# Designing a minibinder against an Arm DNA-binding domain

The target is an Arm DNA-binding domain-containing protein from Burkholderiaceae.

Target sequence: MANHPEFRLDRAFMRTLDRTLPREYACNILRGFAVRVASNGTVSYTYRYQDATGKPKRVTVGRWPDIDPGAAR

Starting binder sequence: SPENRAIAVTLRGNVVLVAYDAEEDTLDVITIPIGSDRRAVQRIPRDDPVAQRIMAFFRRGDLRSPEFRRLAEELADRVLRQ

Structure prediction before any mutation:
């Protein structure tokens, strides 16, 4: 299987992630939802979808620790 | 460059995302029934009066306003009732 691993994005996970390593962590519950660590260390909740014209989009829903991962979903 | 943002609303067993694309200046609504892999995506017409107000909040970055959340909930409710 060539798919990227999926993660349980709960509060404990948010506290243990490495903010110095830019990376995206896909949610194992809600397809398209992820946590993204940016190069500047910002941790954001993102959603990926395909719009009505078929174009892929990514939007930021919120940031850690401003909101909990359950609330972001 | 401008940031693409969304606000999430939970309503009547759905997560509803109101998503703004700053480059295209467009507003999408994504409906996700809780516990479902189904998605409905709609482009909201630019001339919709509620959409115009919502997009103004996105453009100025005023995303913590209670008025913004109220408008997002109004649009989400309207979409769910279609």
């Amino acid at each position: 299987m060539a798919n990227h691993p999926e993660f349980r994005l709960d509060r404990a996970f948010m506290r243990t992630l490495d903010r110095t390593l830019p990376r995206e962590y896909a949610c194992n519950i809600l397809r398209g939802f992820a946590v993204r660590v940016a190069s500047n260390g910002t941790v954001s909740y993102t959603y990926r979808y395909q719009d009505a014209t078929g174009k892929p989009k990514r939007v930021t829903v919120g940031r850690w620790p401003d909101i909990d991962p359950g609330a972001a979903r | 460059s401008p940031e693409n943002r969304a606000i999430a609303v939970t309503l009547r067993g759905n997560v509803v995302l109101v998503a703004y694309d700053a480059e295209e200046d467009t507003l999408d609504v994504i409906t996700i029934p809780i516990g479902s892999d189904r998605r409905a995506v709609q482009r909201i017409p630019r001339d919709d009066p509620v959409a115009q107000r919502i997009m103004a909040f996105f453009r100025r970055g005023d995303l913590r306003s209670p008025e913004f959340r109220r408008l997002a909930e109004e649009l989400a409710d309207r979409v769910l009732r279609q």

All structures and binding effects here are computed predictions, not measurements.

## The third strand and the N-terminal edge

Q: With the starting binder as the reference, what does D28Y do?

A: It is predicted to be strongly deleterious. On the binder's third strand, D28 rests against target Y49 and hydrogen-bonds to it. Tyrosine gives this up to lie against target D51, and salt bridges from binder E24 to target K55 and binder R43 to target D51 disappear. The ring probably disturbs this polar network.

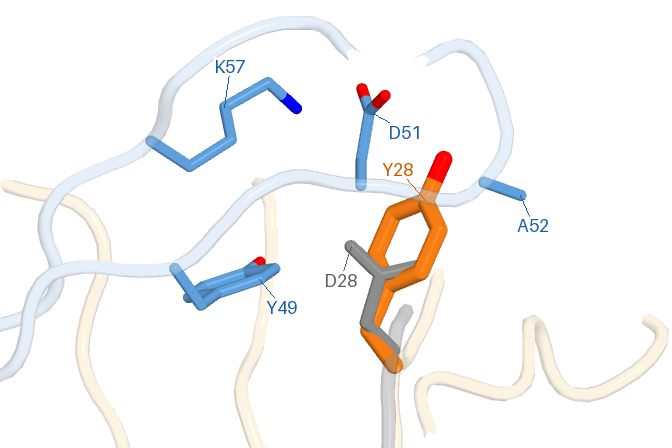
D28Y near target Y49, D51, A52 and K57, with the old side chain gray, the new one orange and target residues blue. Throughout, dashed lines are the polar contacts of just the one model drawn; a bond that most other predictions lack is treated as absent in the text.

Q: How does the pair R5K/I32W fare?

A: The prediction is neutral, so the reference stays. Lysine on the first strand loses the arginine's hydrogen bond to the backbone of target T60, but also its repulsion with target R63. Tryptophan on the third strand covers target L30 and Y47, as isoleucine does. The changes may each be harmless, or may offset one another.

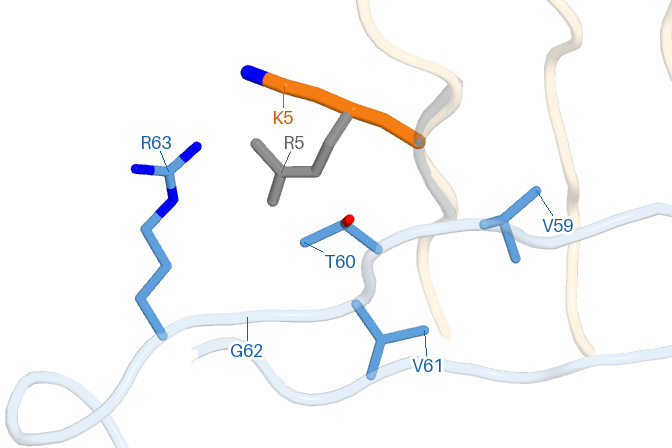
R5K beside the target stretch from V59 to R63.

Q: What if the N-terminal loop carries a shorter acid, as in E3D?

A: This variant is predicted to be neutral. Binder E3 hydrogen-bonds to target T60 and forms a salt bridge with target R63. Aspartate hardly reaches either, suggesting that these contacts contribute little.

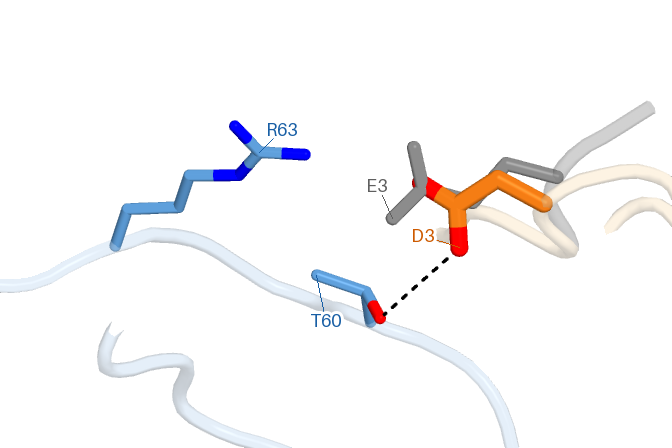
E3D with target T60 and R63.

Q: What comes of L17M/D21E, both on the second strand?

A: Together they are predicted to be neutral. Methionine lies against target Y47 as leucine does, and glutamate preserves the aspartate's salt bridge to target K57. Each position keeps its chemical character and its partner.

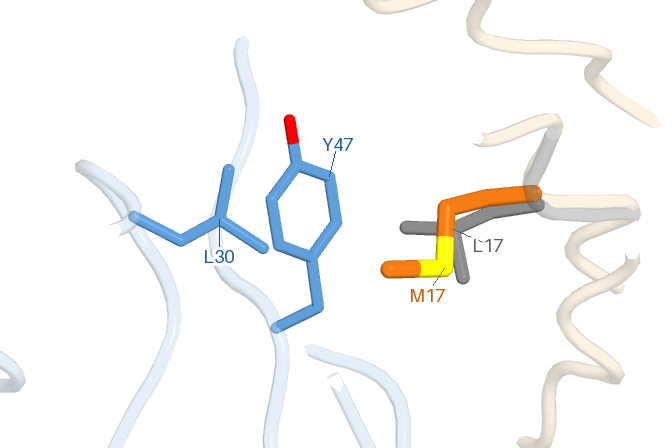
L17M with target L30 and Y47.

Q: Does it matter if E3A removes the loop's acid altogether?

A: The change is predicted to be neutral, and the starting design remains the reference. Alanine makes no lasting contact with the target, which strengthens the inference that the glutamate's links to target T60 and R63 are dispensable.

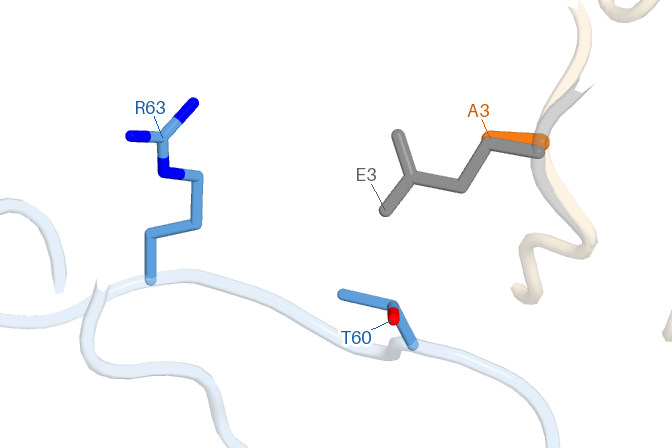
E3A with target T60 and R63.

## Around target Y49 and V59

Q: What happens with N4H/A19W?

A: The pair is predicted to be strongly deleterious. In the reference, the binder's loop residue N4 touches target V59 and pairs its backbone with target T60, while second-strand A19 sits against target Y49 and V59. The variant cannot be placed reliably on the target, so no new contacts are available to explain the result or assign blame.

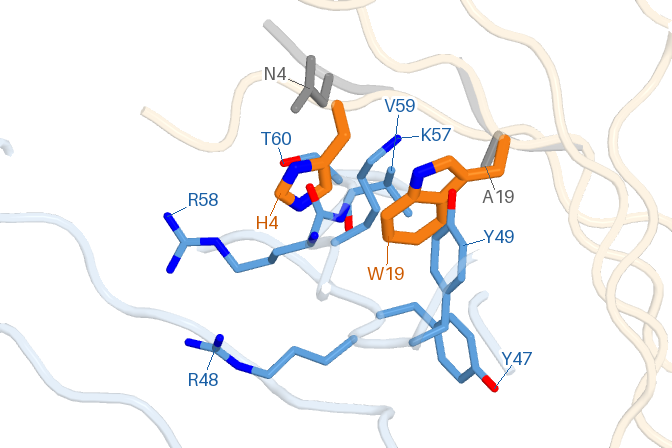
N4H/A19W overlaid on the reference pose, with target Y47 to Y49 and K57 to T60.

Q: How does the binder respond to P2G/D28E?

A: This variant is predicted to be beneficial and becomes the reference. Neither proline nor glycine at loop position 2 makes a steady target contact. Binder E28 keeps the hydrogen bond to target Y49, settles against target D51 despite their like charges, and adds a hydrogen bond to the backbone of target A52. Binder V41 also gains contact with that alanine, while binder A19 eases away from the target. Glutamate's extra reach is a plausible cause, though neither change is tested alone.

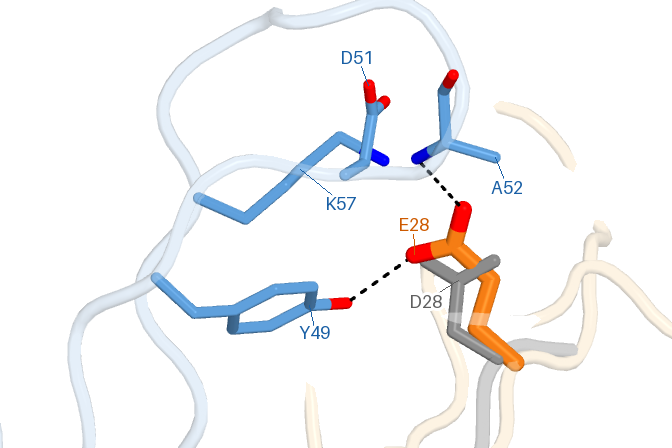
D28E with target Y49, D51, A52 and K57.

Q: From this reference, what is the effect of E28Y/V41S?

A: It is predicted to be strongly deleterious. Tyrosine touches target Y49, D51 and A52 and still bonds to the A52 backbone, but lacks the hydrogen bond to Y49. On the fourth strand, serine trades valine's packing against those three residues for a hydrogen bond to the backbone of target Q50. Either loss could matter, and the first echoes D28Y.

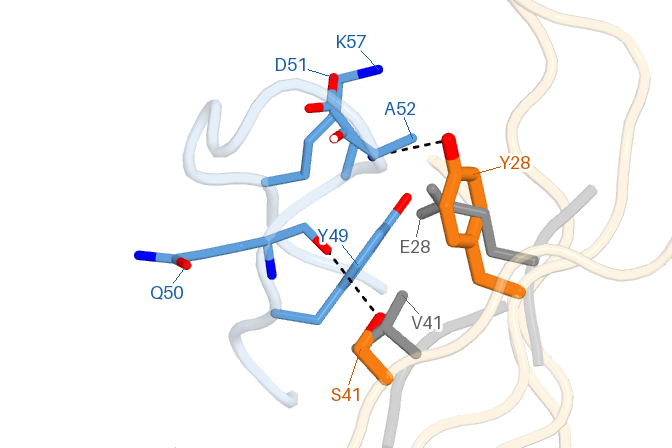
E28Y/V41S with target Y49, Q50, D51, A52 and K57.

Q: What does A19W do by itself?

A: Alone, it is predicted to be strongly deleterious. Binder A19 only grazes target Y49 and V59, which might look like room to fill, yet with tryptophan no dependable binding arrangement emerges. The space is probably far too shallow for an indole ring.

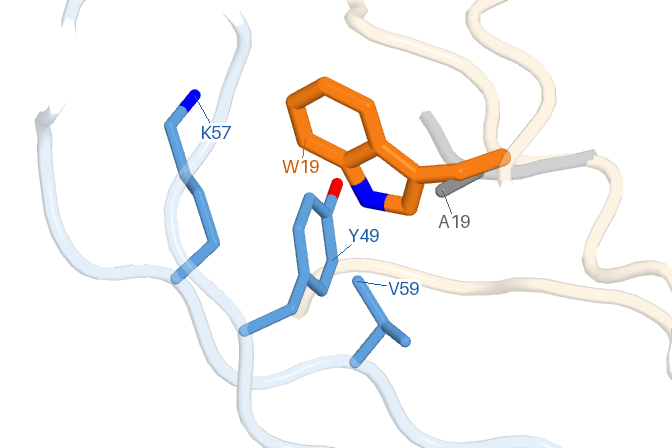
A19W with target Y49, K57 and V59.

## Around target T60, V61 and Y47

Q: What follows when A8G takes a methyl group off the first strand?

A: The change is predicted to be deleterious. Alanine lightly brushes target V61 and A72, and glycine has no stable contact. So small a loss hardly explains the outcome; glycine's flexibility may also make the strand less stable.

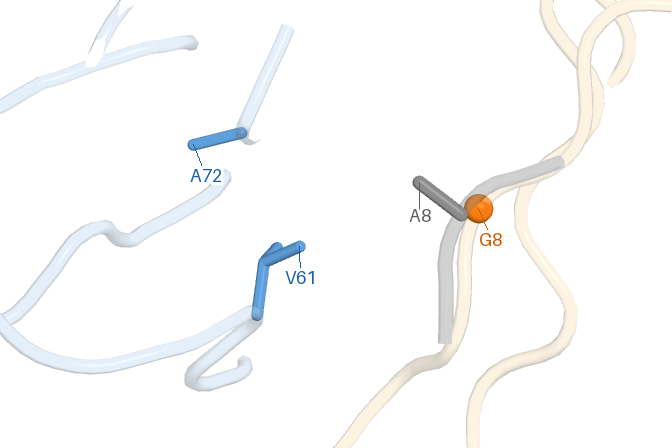
A8G with target V61 and A72.

Q: And if E3Q replaces the loop's acid with an amide?

A: The predicted effect is neutral. In this reference, binder E3 hydrogen-bonds to target T60, which glutamine only skims. Aspartate, alanine and glutamine thus all appear to be tolerated here.

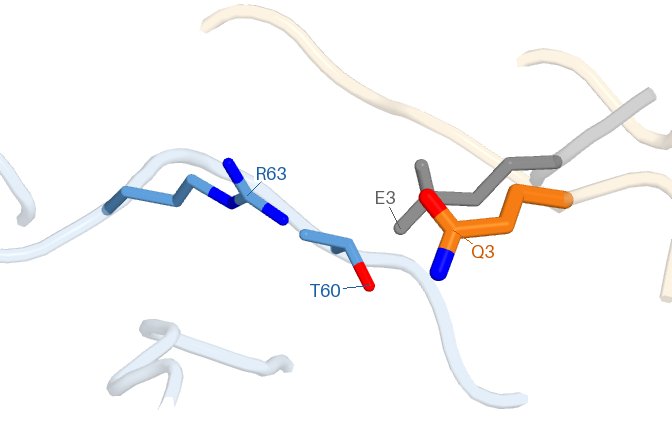
E3Q with target T60 and R63.

Q: What does an aromatic ring on the second strand, L17F, do?

A: It is predicted to be strongly beneficial, and joins P2G/D28E in the reference. Leucine contacts only target Y47, whereas phenylalanine spans target L30, Y47 and V61. Binder A8 now meets target A72 and R73, and binder R5 gains a hydrogen bond to the backbone of target V61. The broad ring seems to fill a hydrophobic patch that leucine and methionine cover only partly, helping the first strand settle too.

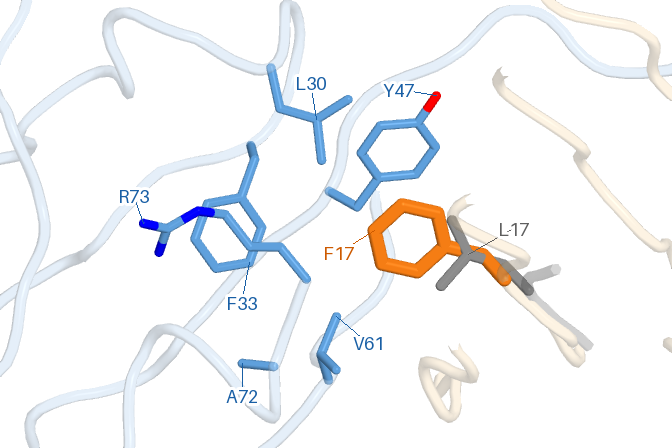
L17F among target L30, F33, Y47, V61, A72 and R73.

Q: How does a hydrophobic side chain fare in the N-terminal loop, with N4I?

A: This change is predicted to be strongly deleterious. Isoleucine retains asparagine's contact with target V59 and backbone pairing with target T60, and also touches target K57. However, neighbouring binder R5 loses its packing against target T60 and its bond to the target V61 backbone. The branched side chain may shift how the first strand lies along the target.

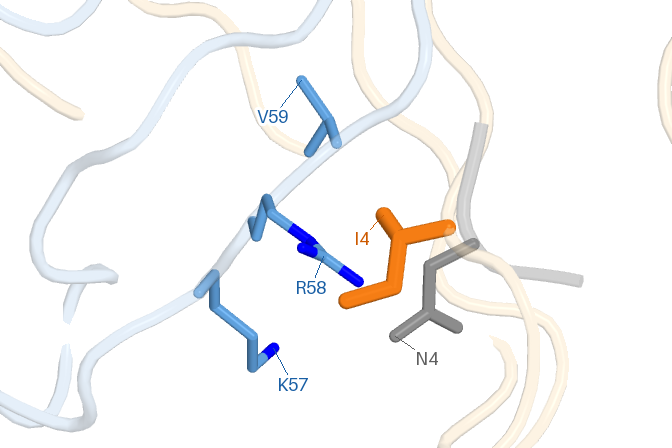
N4I with target K57, R58 and V59.

Q: What about a charge on the third strand, I32R?

A: The variant is predicted to be deleterious. Isoleucine covers target L30 and Y47; arginine keeps the first and bonds to the backbone of target R73, but leaves the tyrosine. Since tryptophan keeps both contacts in a neutral variant, hydrophobic cover appears to count for more than size here.

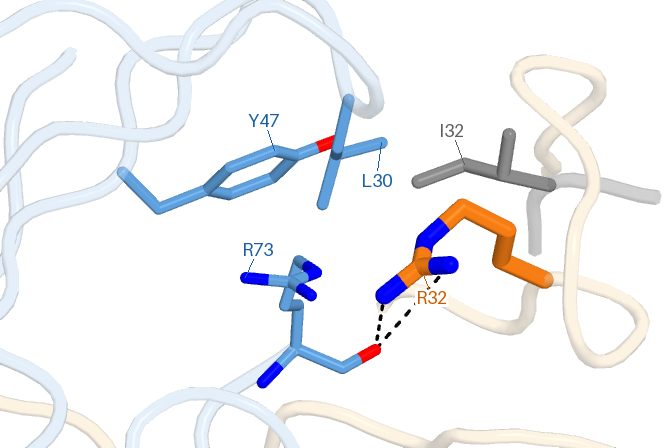
I32R with target L30, Y47 and R73.

## The binder's loops and central strands

Q: What results from changing two loops with N4L/R64N?

A: The combination is predicted to be strongly deleterious. Leucine keeps the contacts of binder N4, adding a touch on target K57 and backbone pairing with target R58. Asparagine at position 64 loses only a faint contact with target D66. Meanwhile binder R5 loses its hold on target T60 and V61. The resemblance to N4I points toward position 4, without excluding R64N.

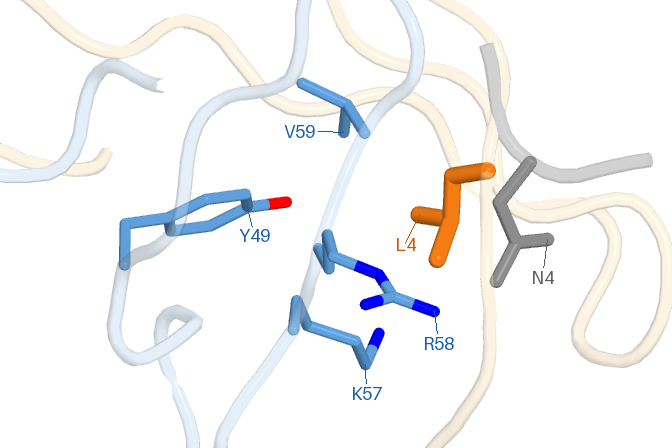
N4L with target Y49, K57, R58 and V59.

Q: What if F17L/A19M moves bulk along the second strand?

A: A strongly deleterious effect is predicted. Leucine still meets target Y47 and V61 but loses target L30. Methionine adds target V59 to the alanine's contact with target Y49. Undoing L17F could account for the decline, so methionine's own effect remains uncertain.

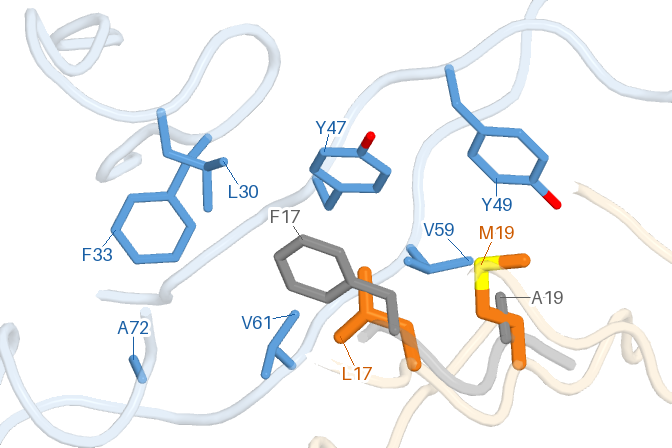
F17L/A19M with target L30, F33, Y47, Y49, V59, V61 and A72.

Q: Where does V15A/E28R leave the binder?

A: The pair is predicted to be strongly deleterious. On the second strand, alanine loses most of valine's contact with target R73. Arginine might seem a natural partner for target D51, yet it scarcely touches that residue and forfeits the glutamate's hydrogen bonds to target Y49 and A52. Hydrogen-bond geometry may outweigh charge matching, although the two changes cannot be separated.

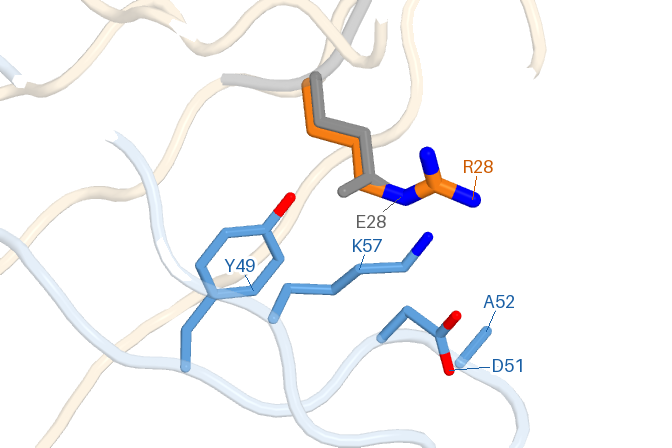
E28R with target Y49, D51, A52 and K57.

## The whole interface

The best design carries P2G/L17F/D28E. Together these changes are predicted to be strongly beneficial relative to the start, and the interface is modelled with confidence.

Final binder sequence: SGENRAIAVTLRGNVVFVAYDAEEDTLEVITIPIGSDRRAVQRIPRDDPVAQRIMAFFRRGDLRSPEFRRLAEELADRVLRQ

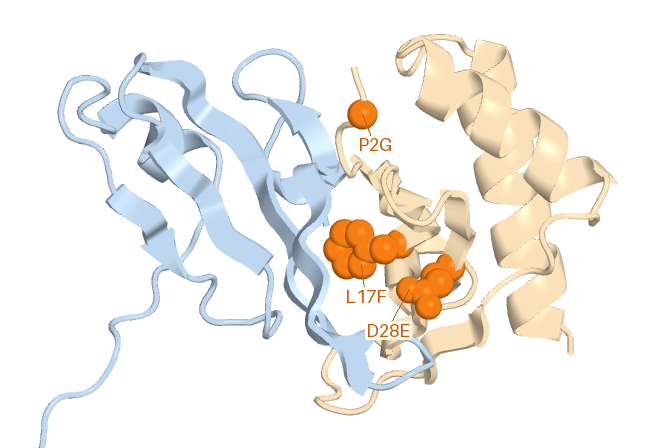
The final complex, with the target pale blue, the binder pale orange and the side chains that differ from the start as orange spheres.

The predictions favor a binder sheet that lays hydrophobic side chains over target L30, Y47, Y49 and V61. Phenylalanine at binder position 17 is the clearest gain, supported by a nonpolar residue at 32, with binder I30 and V41 extending the covered surface. Position 28 appears to want an acid that hydrogen-bonds to target Y49, probably best a glutamate that also reaches the backbone of target A52.

Along the edge, binder N4 and A6 pair their backbones with target T60, and the predictions favor keeping asparagine at 4 and alanine at 8 and 19. Binder D21, E24, D37 and R43 supply surrounding salt bridges whose individual worth is untested, while position 3 is permissive. The changes to avoid are tryptophan at 19, tyrosine at 28, arginine at 32, glycine at 8 and isoleucine at 4, with leucine at 4 and arginine at 28 also suspect.